The starting design is a nanobody modelled against a DUF3859 domain-containing protein from Xanthomonadales, gripping it with all three CDR loops and part of its framework.

Target: MSSIPLAAIKWHDLPASDIRIAETGISLVIAPYNEASCSYEPRVLRITNAQTISFNMTGTVSAKDLSSMEISTFTYSTAPSGRITGTIGLLPGQAGFWELSFSDAQWELTDA

Starting nanobody: EVQLVESGGGLVQAGGSLRLSCVASGIDISIILMAWYRQPPGNERDWVATIWRSKEYYADSVKGRFTVSRDNAKNTLYLQMNSLEPEDTATYYCWDFLDTIWGQGTLVTVSS

Numbering is sequential along each chain rather than by an antibody scheme, and target residues are always marked as such. CDR1 makes backbone hydrogen bonds with target Ile21 and Glu23, CDR2 lies along target Phe55 to Met57, and CDR3 reaches target Arg20, Leu66 and Trp98. The framework meets the stretch from target Thr60 to Lys64. Every structure and effect here is computed, with no experimental confirmation.

Which way does binding move in the Ile31Leu/Asp99Asn mutant?

Prediction: sharply downward. The mutant has no reliable pose. Ile31 in CDR1 rests on target Glu23 and bonds to its backbone, while Asp99 in CDR3 has no steady partner. Both replacements are conservative, and the contacts don't explain the drop.

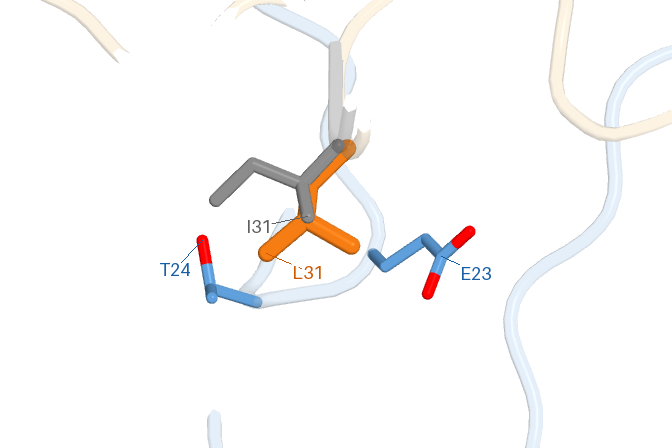
Ile31Leu on the earlier design's pose near target Glu23 and Thr24, with the old side chain gray, the new one orange and target residues blue. Only one of the repeated predictions is pictured each time, with dashes for its possible hydrogen bonds; some don't hold up in repeat predictions, and the text doesn't count them.

Is Ile31Leu/Tyr57Trp bad news for binding?

Prediction: no, binding rises, and this becomes the current lead. Leu31 keeps the backbone bond to target Glu23. In CDR2, Trp57 covers target Phe55, Asn56 and Met57 as tyrosine did, but trades hydrogen bonds to the first two for one to the methionine's backbone. Leu98 gains a backbone bond to target Arg20. Neither replacement can take sole credit, but tolerance of Leu31 casts suspicion on Asp99Asn in the previous mutant.

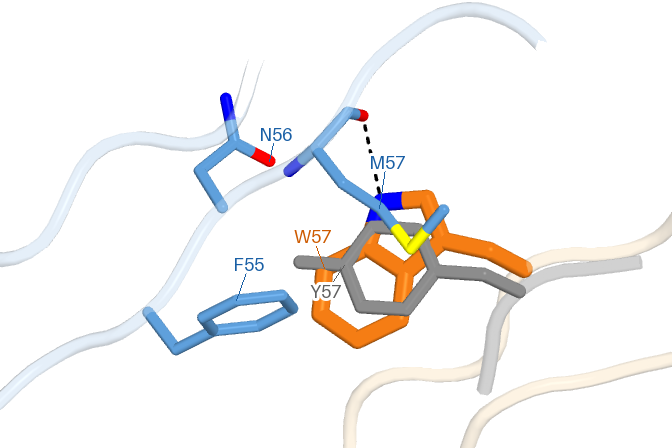
Tyr57Trp beside target Phe55, Asn56 and Met57.

What would you expect from Ser30Asn/Leu33Lys/Leu98Phe?

Prediction: a steep decline, with no convincing placement on the target. Ser30 has no regular contact, and Leu98 in CDR3 bonds to target Arg20. Leu33 in CDR1 nestles against target Ile21 and Phe55, a greasy spot where lysine's charge is a plausible, unproven culprit.

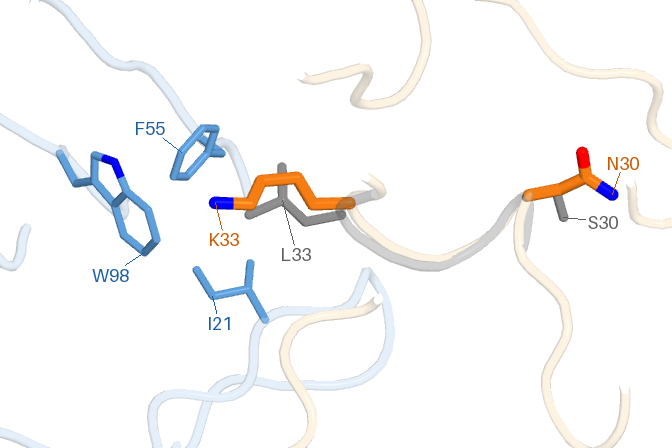
Leu33Lys and Ser30Asn on the earlier pose, with target Ile21, Phe55 and Trp98.

True or false: Ile32Asp/Leu33Met/Phe97Leu outperforms the current lead?

Prediction: false, it falls far short and finds no clear binding mode. Three hydrophobic contacts change together: Ile32 on target Ala22, Leu33 on target Ile21 and Phe55, and CDR3's Phe97 on target Leu66 and Trp98. Added charge, altered shape or the missing ring could each matter.

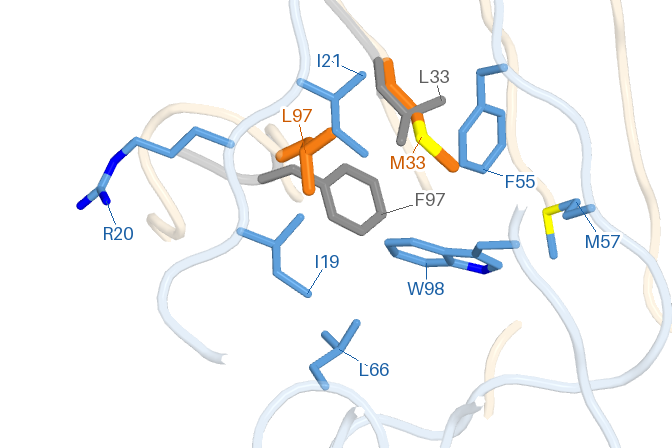
Phe97Leu and Leu33Met on the earlier pose, with target residues including Ile21, Phe55, Leu66 and Trp98.

If you were ordering Ile32Val, should you expect better or worse binding?

Prediction: better, making it the current lead. Ile32 in CDR1 leans on target Ala22, whereas valine, one carbon shorter, only grazes target Ile21 and Ala22. Its contacts don't explain the gain, though a smaller side chain may let the loop settle more comfortably.

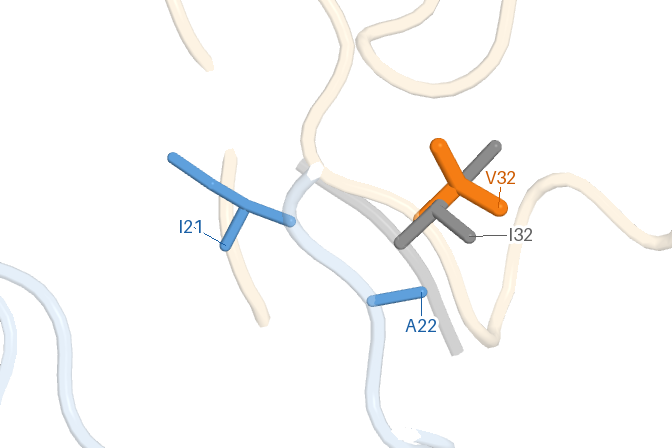
Ile32Val next to target Ile21 and Ala22.

What is the net effect of Leu31Asn/Trp57Val?

Prediction: a large loss, leaving the pose uncertain. Valine probably cannot cover target Phe55 to Met57 as the tryptophan ring does, and it has no side-chain hydrogen bond to offer. Asparagine also replaces the leucine lying against target Glu23, so the blame may be shared.

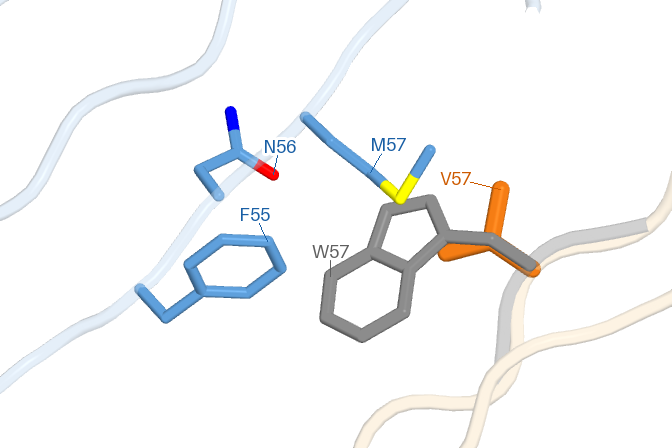
Trp57Val on the earlier pose, facing target Phe55, Asn56 and Met57.

In which direction does Phe97Leu alone take binding?

Prediction: a long way down, with no dependable pose. In the current lead, Phe97 touches target Leu66 and Trp98 and makes a backbone bond with target Ile21. Leucine is also hydrophobic, which suggests that the ring's size and flat shape matter.

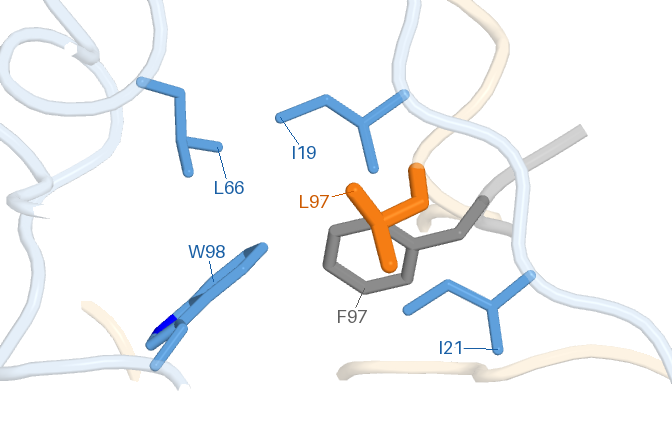
Phe97Leu among target Ile19, Ile21, Leu66 and Trp98.

Does Leu33Ser spell trouble for binding?

Prediction: yes, binding suffers badly, and the nanobody has no well-defined position. Serine could in principle keep the backbone bond with target Ile21, but it is small and polar. Losing leucine's hydrophobic contact with target Ile21 and Phe55 is the likely cost.

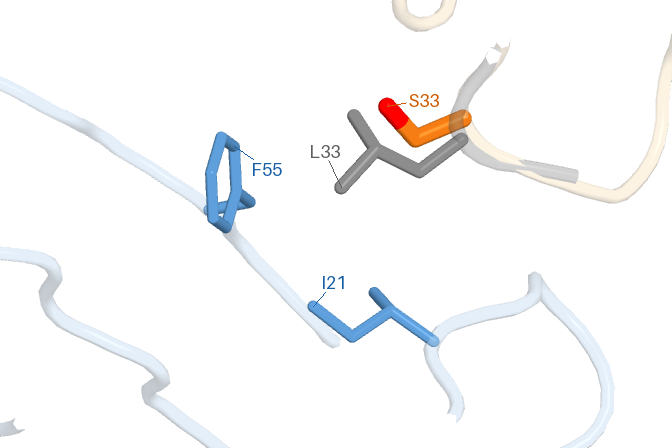
Leu33Ser on the earlier pose, beside target Ile21 and Phe55.

If you tried Leu31Ser/Phe97Leu, what would you anticipate?

Prediction: a major decline. Ser31 holds the backbone bond to target Glu23 but loses the packing. Leu97 still reaches target Leu66 and Trp98, yet positions 97 and 33 both lose their backbone bonds to target Ile21, and Trp102 leaves target Leu66. This hints that Phe97 helps hold the loops against the target strand.

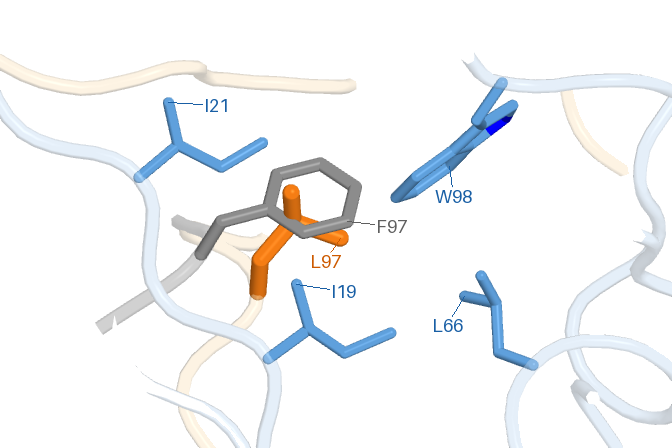
Phe97Leu with target Ile19, Ile21, Leu66 and Trp98.

True or false: Val32Phe beats the current lead?

Prediction: false, it does much worse. Phenylalanine presses on target Ala22, which valine only brushes. Elsewhere, Trp95 loses target Leu66, and Trp102 loses target Ala63 and Leu66. The bulk may nudge the nanobody off those helical residues, consistent with valine's advantage over isoleucine.

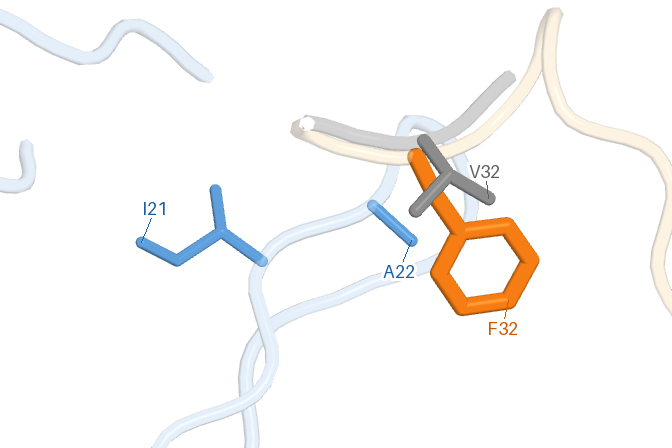
Val32Phe next to target Ile21 and Ala22.

Would an order for Leu98Gln get you a better or worse binder?

Prediction: far worse, and no trustworthy pose emerges. Leu98 lies against target Arg20 and Ala22, besides its backbone bond to the arginine. Glutamine is similar in size but polar, so it probably suits the alanine and the arginine's hydrocarbon stem less well.

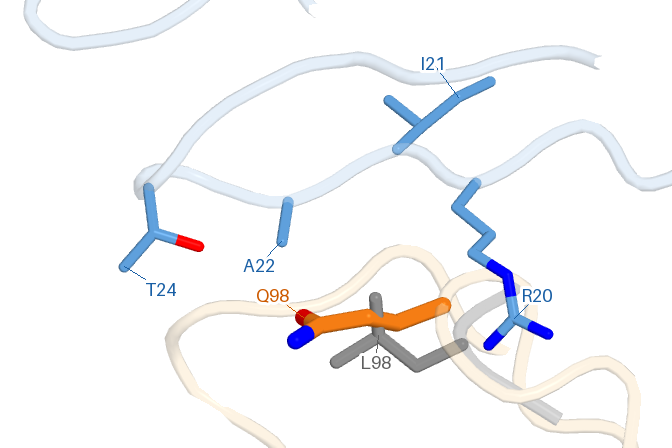
Leu98Gln on the earlier pose, near target Arg20, Ile21, Ala22 and Thr24.

On balance, what does Lys55Ser/Trp57Phe/Trp95Phe do to binding?

Prediction: a net gain, and it becomes the current lead. Lys55 in CDR2 only skims the target, and serine makes no lasting contact. Phe57 covers target Phe55 to Met57 without tryptophan's hydrogen bond, while Phe95 in CDR3 stays on target Leu66. Thr100 picks up target Arg20, and Tyr37 lets go of target Leu66. Smaller rings seem sufficient, though no replacement is isolated.

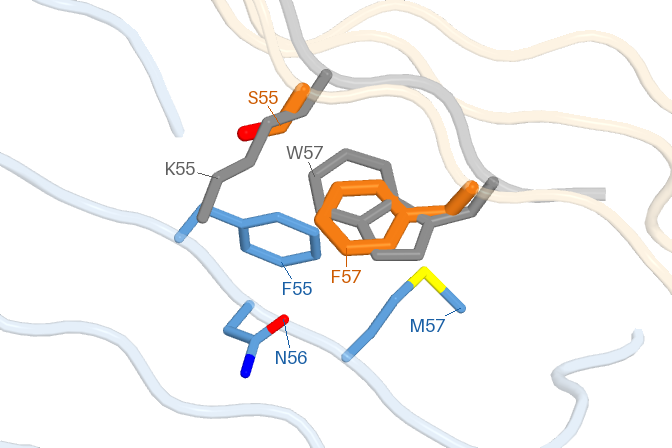
Trp57Phe and Lys55Ser alongside target Phe55, Asn56 and Met57.

Which way does binding go with Leu31Phe/Thr50Ser/Phe97Met?

Prediction: steeply downward. Phe31 preserves leucine's contacts with target Glu23, but Ser50 in CDR2 has a more tenuous contact with target Met57 than threonine does. Met97 keeps the backbone bond and packs against target Ile19, Ile21 and Trp98, giving up target Leu66. Trp102 also loses that leucine, and Trp47 loses target Thr60. These scattered losses may add up.

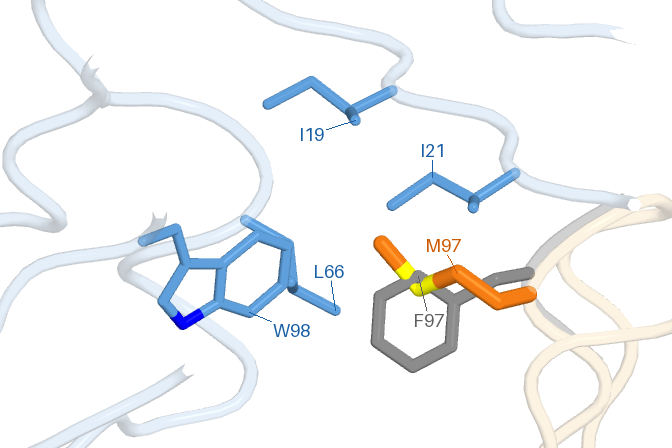
Phe97Met among target Ile19, Ile21, Leu66 and Trp98.

Is Leu31Glu/Leu33Phe/Phe95Ser bad news for binding?

Prediction: yes, binding suffers heavily, with no credible docking. Glu31 would put a negative charge beside target Glu23, Phe33 might crowd target Ile21 and Phe55, and Ser95 removes the ring on target Leu66. Any of these could be responsible.

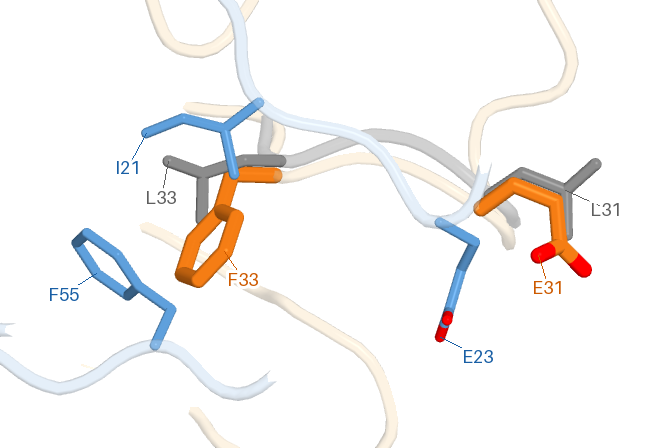
Leu33Phe and Leu31Glu on the earlier pose, with target Ile21, Glu23 and Phe55.

What outcome would you anticipate for Leu31Ile/Leu33Gly/Leu98Ala?

Prediction: a severe decline, and the pose is unresolved. Ile31 merely restores the starting residue beside target Glu23. The likelier causes are glycine leaving target Ile21 and Phe55 uncovered and alanine offering less to target Ala22.

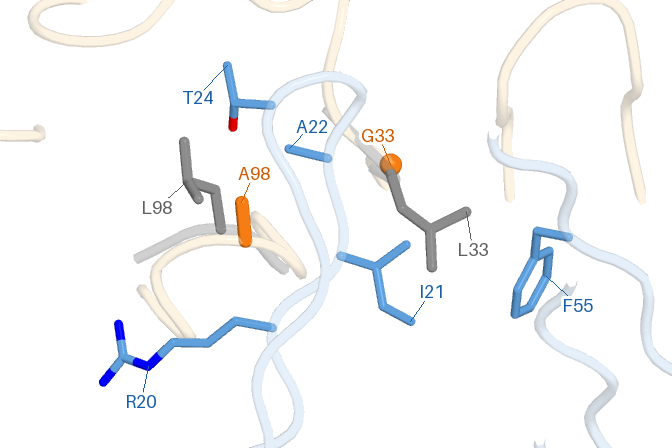
Leu98Ala and Leu33Gly on the earlier pose, with target residues including Arg20, Ile21, Ala22 and Phe55.

True or false: Phe97Asp outdoes the current lead?

Prediction: false, it trails by a wide margin and has no firm pose. Aspartate removes the ring from target Leu66 and Trp98 and brings a charge to a hydrophobic patch, probably compounding the poor fit suggested by leucine.

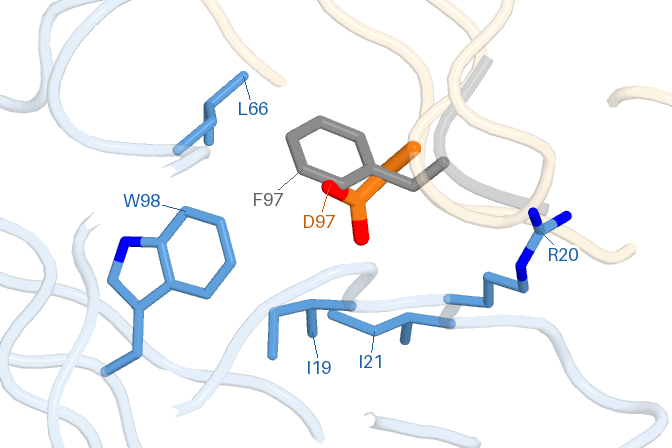
Phe97Asp on the earlier pose, with target Ile19, Arg20, Ile21, Leu66 and Trp98.

The best design overall is the Lys55Ser/Trp57Phe/Trp95Phe mutant, which differs from the start by Ile31Leu/Ile32Val/Lys55Ser/Tyr57Phe/Trp95Phe. It is predicted to bind far better, with a confidently modelled interface.

Final nanobody: EVQLVESGGGLVQAGGSLRLSCVASGIDISLVLMAWYRQPPGNERDWVATIWRSSEFYADSVKGRFTVSRDNAKNTLYLQMNSLEPEDTATYYCFDFLDTIWGQGTLVTVSS

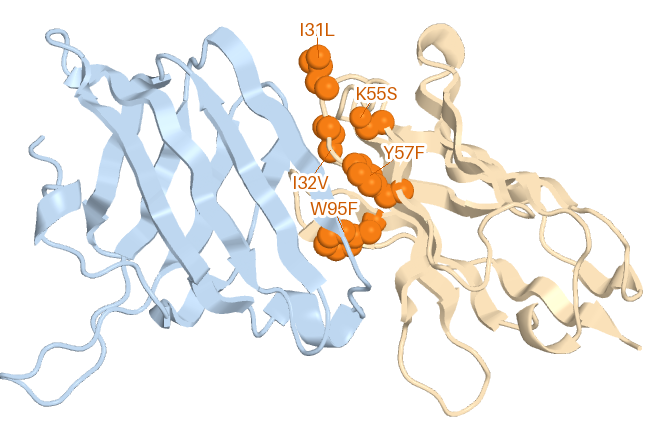
The final complex, with the target pale blue, the nanobody pale orange and side chains that differ from the start as orange spheres.

The predictions favor a binder that makes backbone bonds to target Arg20, Ile21 and Glu23 and surrounds them with well-fitted hydrophobic side chains. The clearest preferences are Leu33 against target Ile21 and Phe55, Phe97 against target Leu66 and Trp98, Leu98 by target Ala22, and a compact valine at 32. Aromatic rings at 57, over target Phe55 to Met57, and at 95, on target Leu66, are also favored, though that evidence comes from combined replacements.

The final model also relies on contacts that were never varied: Trp52 across target Ile21 and Phe55, salt bridges from Arg53 to target Glu23 and Glu44 to target Lys64, and framework packing by Tyr37, Arg45, Trp47 and Trp102. The predictions argue against polar side chains at 33, 97 or 98, a bulky one at 32, and trading the ring at 97 even for leucine.